Interviewer: What is the target, and where does the binder sit?

Designer: It is an exonuclease domain-containing protein from Pseudomonas. The site runs along its beta strands and the helices flanking them. A 90-residue minibinder lays a long strand there, pairing backbone to backbone with the target. All structures and outcomes here are computed, not measured.

Interviewer: The target sequence is: MEEMEIIEIGATLVAAADARELDHFQRFVRPVRRPLLTHFCRDLTHISQANVDGAAHLDTVWEAFERWLAQHRPRLAGWASWGDYDRRQLEQEWRQHGLTSQLSEVPHVNLKQRFGEVRQLPRPVGLNAALQLAGMSFQGQQHRALEDARNTARLLPLVLPVEH

The starting binder, our first parent, is: MLELILIFASAVYYYNLERFLERVRERVRELEAKTPREAYEKFEKLIREEDEDDFDEEIMYDFLRFLLDHYDDDESVEEVLERFLEEERR

Modelled complex:
Amino acid sequence: MEEMEIIEIGATLVAAADARELDHFQRFVRPVRRPLLTHFCRDLTHISQANVDGAAHLDTVWEAFERWLAQHRPRLAGWASWGDYDRRQLEQEWRQHGLTSQLSEVPHVNLKQRFGEVRQLPRPVGLNAALQLAGMSFQGQQHRALEDARNTARLLPLVLPVEH
Amino acid sequence: MLELILIFASAVYYYNLERFLERVRERVRELEAKTPREAYEKFEKLIREEDEDDFDEEIMYDFLRFLLDHYDDDESVEEVLERFLEEERR
């Protein structure tokens, strides 16, 4: 598990009823163990060395995220991601850095799994494929954290019940 | 009352291509398959029925697609895997 580090965090906070965005969070994260990004990483993520060199390390960024999230905590009903990797990666980072999270206090939903179940797919699919199945196209730059989160949110009305 | 859901994503930096590819090898070995046909069938079933690691999603679907190109071949899964990893190294 020490083969990788988070270098960007992105989140969109949406209304459960209609997935309308009310707020967002985005920060680059400066890697500690391997501060120089490889060519492959820069190509895939479109994150530059300058972006991470100018960023705080994960513990500081996570404090900012938790402070931001706290403004919304009384209304937070849950959190979600495309697949379970983000939850498992966050739990690993929490343990390694002695961090705690308000996210552990609410349910997590694996939207990749949920979308596959609702659509009766033979297998779960990636975010871009799921958007295409829903008649949509990916908006923005794929593999950037906030853009991934926002595109994931666009699928939320298709997989979660609408409150009346 | 307005209830909110947080949608979270991250971008992850993999330090070492060789270690990343070794994780792909480990995932493939867990299939315990000898032929590309068997590997494809087990891998597709695993994806359908189990929670998968998201950071591997695209590369594992790329490997699944690669297995389909070799579905009826008489070579071992290990031979197919090595060719796939060589292409990814480029």

Should a candidate with the binder swaps Leu4Asn, Ser10Met and Asp53Glu be considered a downgrade?

Designer: In the parent, Leu4 lies against target Leu13, Leu22, His72 and Arg75, Ser10 hydrogen-bonds to target Asp86, and Asp53 forms a salt bridge with target Arg88. The prediction is essentially a lateral move, so the parent stays. Asn4 loses some packing but keeps its backbone bonds, Met10 trades a hydrogen bond for packing, and Glu53 preserves the bridge. Gains and losses may cancel.

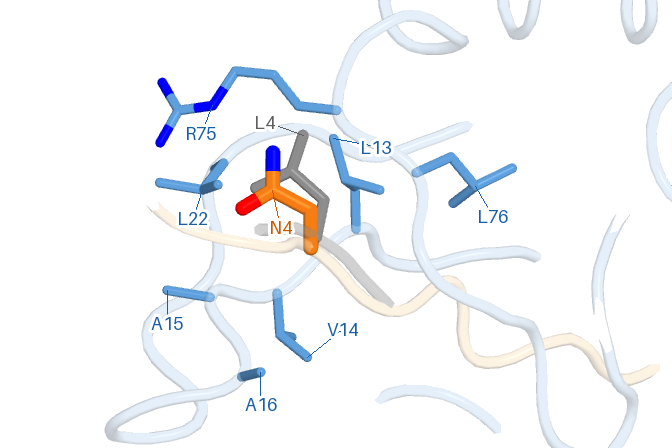
Leu4Asn, with the old side chain gray, the new one orange, and target residues including Leu13, Leu22 and Arg75 blue. Throughout, dashed lines are the polar contacts of just the one model drawn; the discussion ignores those that don't recur across predictions.

Interviewer: Do Ile5Val and Val12Met make it bind better?

Designer: Ile5 touches target Ala16, and Val12 touches target Met4. Predicted binding stays about the same. Val5 keeps the same contacts, while Met12 moves to target Ile6, Tyr85 and Gln89, apparently an even exchange.

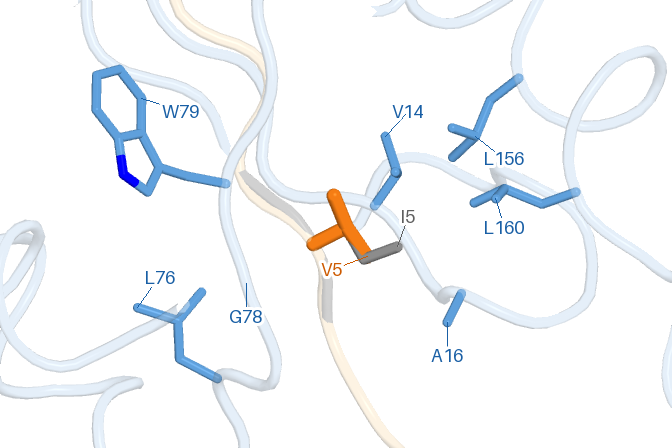
Ile5Val near target Val14, Ala16 and Leu160.

Interviewer: Predict the consequence of Leu2Trp, Ile7Thr and Arg19Tyr for target engagement.

Designer: Leu2 meets target Ala15, Ile7 sits among target Thr12, Ala149, Thr152 and Ala153, and Arg19 pairs with target Glu3. Probably no change in engagement. Trp2 shifts to target Arg75 and Tyr19 loses the salt bridge. Thr7 hydrogen-bonds to target Thr12 and the Ala149 backbone, which may offset the cost of burying a hydroxyl.

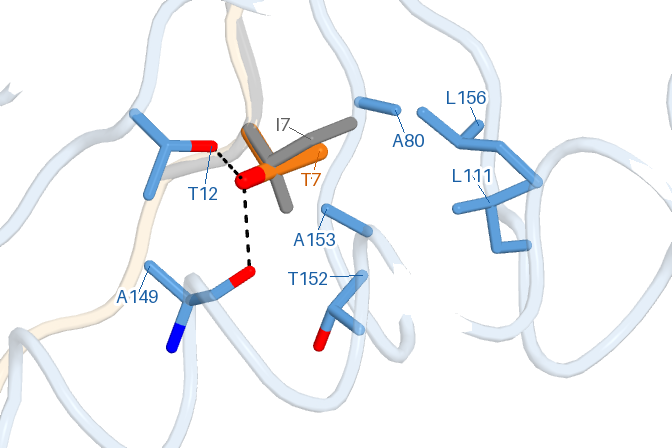
Ile7Thr among target Thr12, Ala149, Thr152 and Ala153.

Interviewer: Are Ala9Leu and Tyr15Asp expected to increase affinity?

Designer: Ala9 fits against target Ala145, Asp148 and Ala149, and Tyr15 hydrogen-bonds to target Glu5 and Arg33. No, a decrease is expected. The candidate cannot be placed reliably, so there are no new contacts to interpret. Leucine may crowd a small space, or aspartate may repel target Glu3 and Glu5.

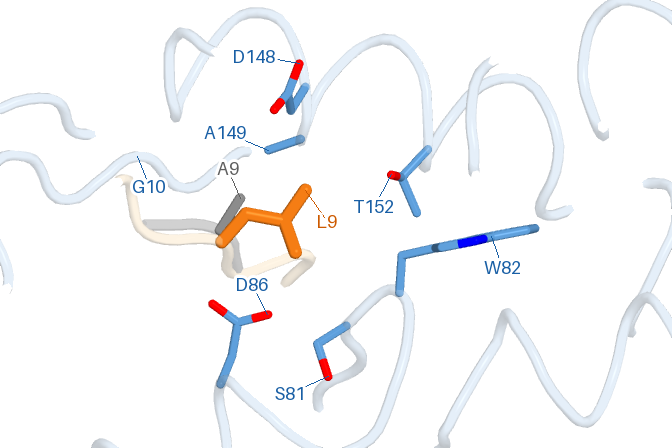
Ala9Leu near target Gly10, Asp148 and Ala149.

Interviewer: Is Tyr13Ala with Arg48Leu a downgrade?

Designer: Tyr13 spreads across target Ile7 and a patch from Pro31 to Cys41, while Arg48 leans on target Arg123. No, it is predicted to be a sideways step. Ala13 keeps only its contact with target Ile7 and its backbone bond to target Glu5, and Leu48 grazes target Pro124. Despite its many neighbors, the ring seems dispensable.

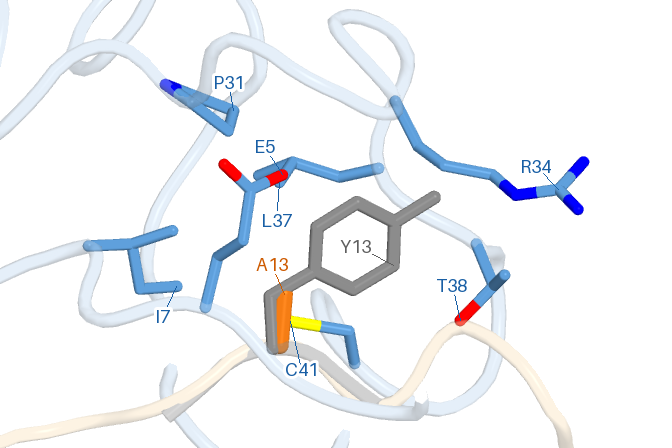
Tyr13Ala beside target Ile7, Arg34 and Cys41.

Interviewer: Does binding improve with Ile5Leu and Tyr14Glu?

Designer: Ile5 rests on target Ala16, and Tyr14 on target Met4. No, modelled binding is about the same. Leu5 also reaches target Gly78, while Glu14 only brushes target Glu3 and Met4. This parent appears to manage without that ring too.

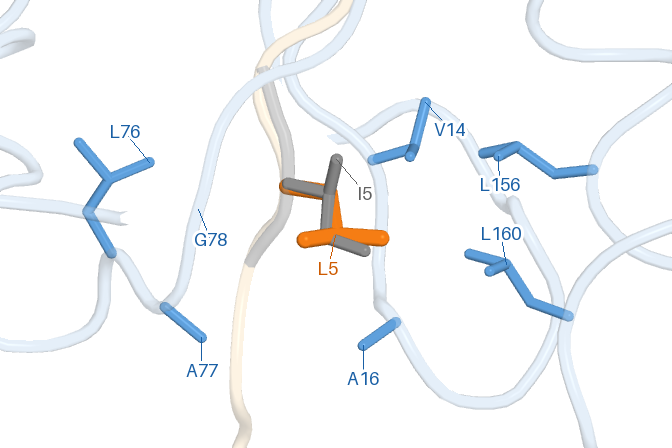
Ile5Leu near target Val14, Ala16 and Gly78.

Interviewer: What do you predict for Ile7Leu and Tyr13Phe?

Designer: Ile7 faces the target helix carrying Ala149, and Tyr13 hydrogen-bonds to the backbone of target Leu36. Engagement is probably unchanged. Leu7 adds target Val14 and Ala80, and Phe13 keeps the ring contacts without that bond. Both swaps largely preserve size and character, which may be why little happens.

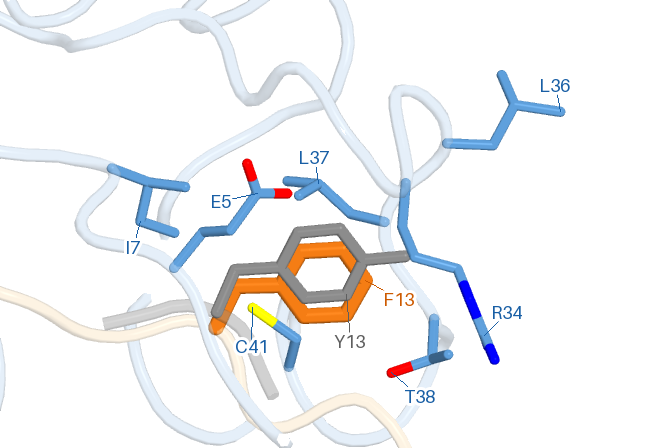
Tyr13Phe beside target Arg34, Leu36 and Thr38.

Interviewer: Is Ile7Leu expected to raise affinity when paired with Asp53Glu?

Designer: Ile7 has the same helix contacts, and Asp53 its bridge to target Arg88. No change is expected, so the starting design remains the parent. Leu7 again broadens its packing, but this time Glu53 finds no lasting partner, suggesting that the bridge contributes little.

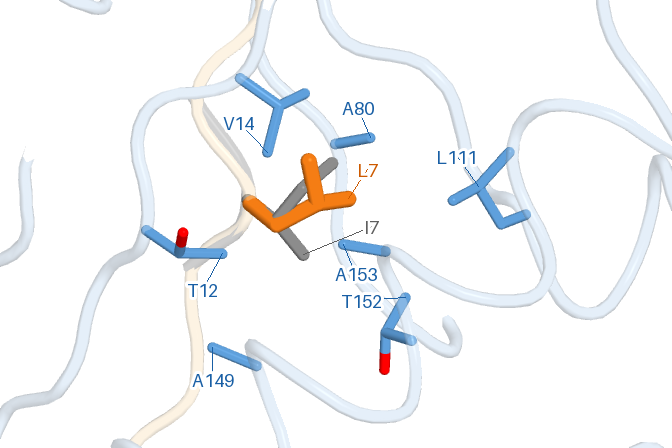
Ile7Leu among target Thr12, Val14, Ala80 and Ala153.

Interviewer: Should Ile5Arg with Ala11Gln count as a downgrade?

Designer: Ile5 touches target Ala16, and Ala11 makes only backbone bonds, to target Ile7 and Glu8. No, it is a large predicted upgrade and becomes the parent. Arg5 extends to target Leu160. Gln11 settles among target Glu8, Ile47, His143, Arg144 and Ala145, hydrogen-bonding to target Asp148 and the His143 backbone. An amide satisfying a polar pocket is a plausible reason, though the swaps arrive together and neither can take sole credit.

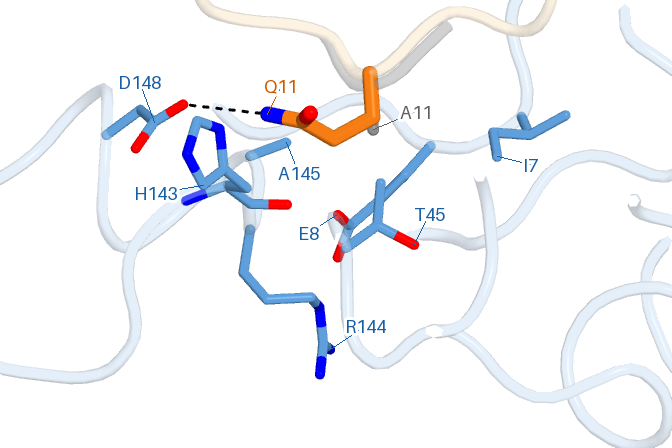
Ala11Gln among target Glu8, His143, Arg144 and Asp148.

Interviewer: Do Leu6Val and Glu88Tyr make this new parent bind better?

Designer: Leu6 nestles among target Ala11, Leu13, Phe65, Trp68 and Trp79, and Glu88 hydrogen-bonds to target His39. No, predicted binding is far worse. Val6 packs only with target Trp68 and Leu76, and Tyr88 merely skims target Phe40. An underfilled hydrophobic pocket, the lost hydrogen bonds, or both could be responsible.

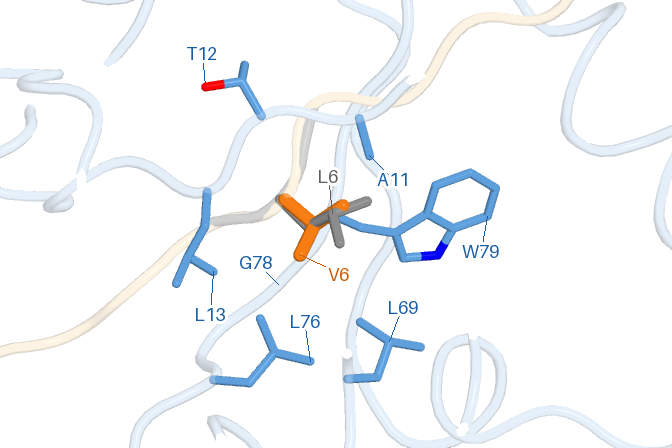
Leu6Val near target Ala11, Leu13, Leu76 and Trp79.

Interviewer: Predict the effect of Ala9Ser, Tyr14Ser and Phe63Tyr.

Designer: Ala9 abuts target Ala145, Asp148 and Ala149, Tyr14 meets target Glu3 and Met4, and Phe63 meets target Phe40. Probably much weaker engagement. Ser9 loses target Asp148, Ser14 loses target Glu3, and Tyr63 keeps its partner. A hydroxyl may be unwelcome in the close quarters at position 9, but these modest changes don't explain so large a drop.

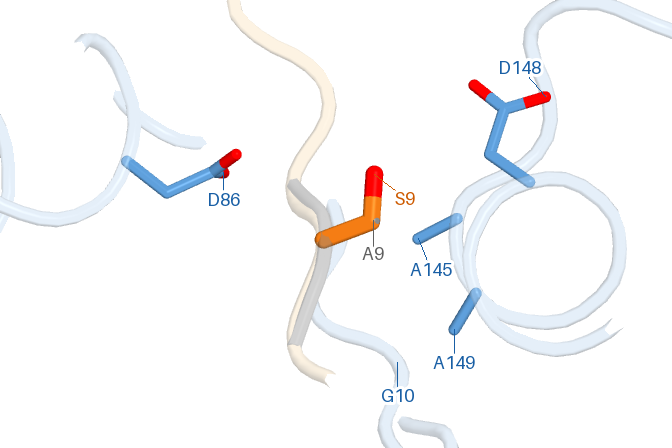
Ala9Ser beside target Ala145, Asp148 and Ala149.

Interviewer: Should we expect higher affinity from Tyr14Pro and Tyr15Gly?

Designer: Both tyrosines cover the target's N-terminal stretch around Glu3 and Met4, and Tyr15 also reaches target Arg33. No, a large decrease is expected. Pro14 still touches target Met4, but Gly15 retains only backbone pairing, and binder Arg19 loses its salt bridge. Besides removing packing, proline and glycine are poor strand formers and may loosen this end.

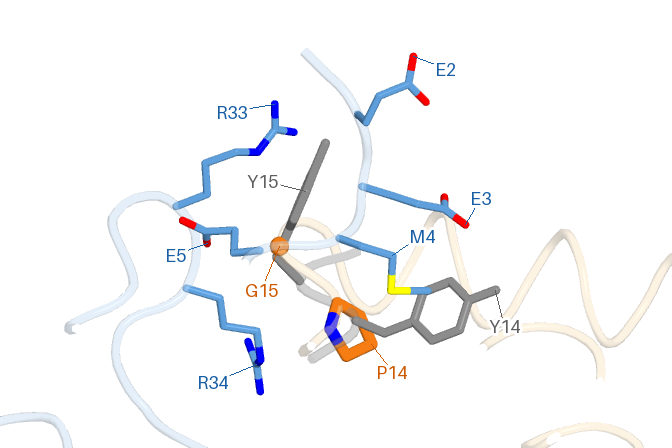
Tyr15Gly and Tyr14Pro near target Glu3, Met4, Glu5 and Arg33.

Interviewer: Is the candidate with Arg5Ile, Glu87Thr and Glu88Val a step down?

Designer: Arg5 contacts target Ala16 and Leu160, Glu87 brushes target His39, and Glu88 hydrogen-bonds to that histidine. Yes, a steep one in the predictions. Ile5 falls short of target Leu160, Thr87 has no stable contact, and Val88 shifts to target Phe40. Both candidates replacing Glu88 fare badly, hinting that its bonds matter, but neither isolates it.

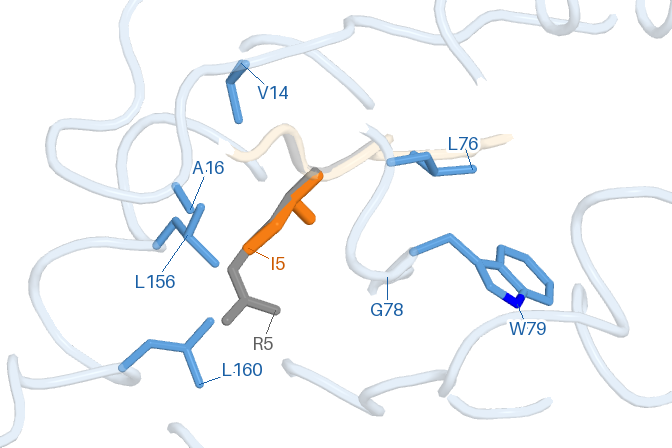
Arg5Ile near target Val14, Ala16 and Leu160.

Interviewer: Do Leu2Tyr and Asp53Tyr help binding?

Designer: Leu2 lightly touches target Ala15, Leu22 and Arg75, and in this parent Asp53 forms a salt bridge with target Lys112. No, computed binding is much worse. Tyr2 grazes target Arg75, and Tyr53 has no settled partner. Losing the negative charge may hurt, although Glu53 earlier lost contact harmlessly, so the explanation is uncertain.

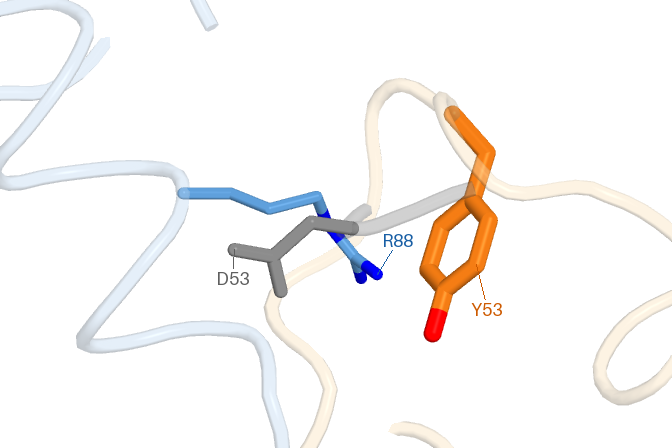
Asp53Tyr with target Arg88, the old binder overlaid on the new pose.

Interviewer: What is the predicted consequence of Tyr13Gln, Phe55His and Phe84Tyr?

Designer: Tyr13 covers target Ile7 and the patch from Arg34 to Cys41, Phe55 meets target Met4 and Tyr85, and Phe84 meets target Phe40. Probably stronger engagement, and this candidate becomes the parent. Gln13 covers less surface but adds hydrogen bonds to target Glu5 and the Arg34 backbone. His55 keeps the same partners, and Tyr84 makes only glancing contact. The new polar bonds may help, but no swap is tested alone.

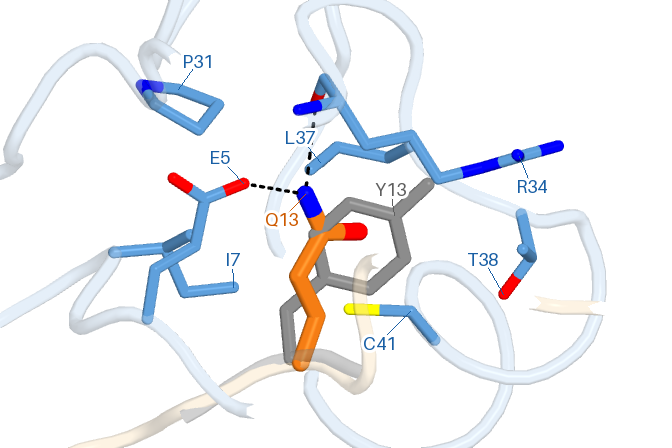
Tyr13Gln beside target Glu5, Ile7, Arg34 and Cys41.

Interviewer: Are Glu3Arg and Ser10Leu expected to increase affinity?

Designer: Binder Glu3 lies against target Ala77, and Ser10 hydrogen-bonds to target Asp86. No, a large decrease is expected. Arg3 gains a salt bridge to target Glu163, while Leu10 gives up the side-chain hydrogen bond and presses against target Ile6, Ile9, Asp86 and Gln89. Covering that acid could be costly, yet Ser10Met was tolerated in the starting design, so the contacts don't settle the cause.

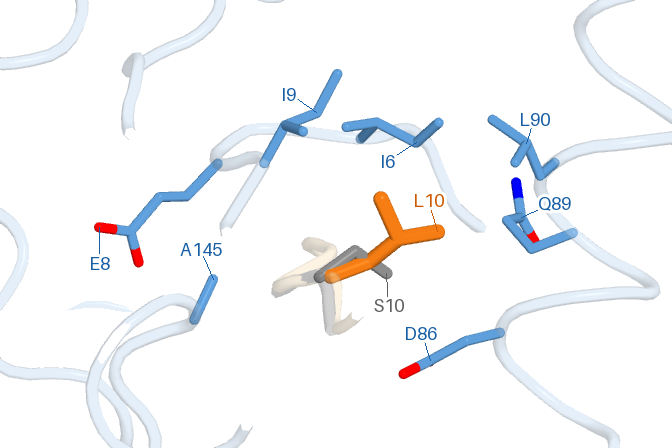
Ser10Leu among target Ile6, Ile9, Asp86 and Gln89.

Interviewer: Which design comes out best overall?

Designer: The one carrying Ile5Arg, Ala11Gln, Tyr13Gln, Phe55His and Phe84Tyr. It is predicted to be far better than the start, with a confidently modelled interface. Its sequence is: MLELRLIFASQVQYYNLERFLERVRERVRELEAKTPREAYEKFEKLIREEDEDDHDEEIMYDFLRFLLDHYDDDESVEEVLERYLEEERR

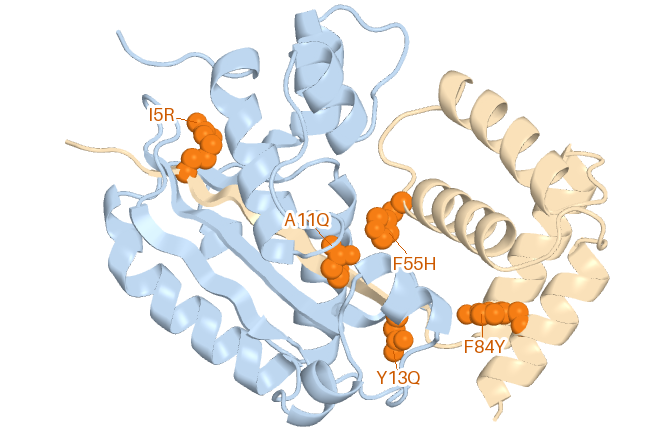
The final complex, with the target pale blue, the binder pale orange, and side chains that differ from the start as orange spheres.

Interviewer: So what does this target want from a binder?

Designer: The predictions favor continuous backbone pairing from binder position 3 to 15. Hydrophobic Leu6 and Phe8 fill the aromatic region around target Phe65 and Trp79, though Phe8 is never varied. The favored designs keep a small alanine at 9 and tyrosine at 15. They combine Arg5 with Gln11, which bonds to target His143 and Asp148, and do better still with Gln13, His55 and Tyr84 together.

Position 7 accepts isoleucine, leucine or threonine in the starting design, and position 13 needs no ring. Away from the strand, the predictions favor keeping acids at 53 and 88. They disfavor candidates that shorten Leu6, enlarge Ala9, put proline and glycine at 14 and 15, or combine Arg3 with Leu10, though each warning rests on swaps made in combination.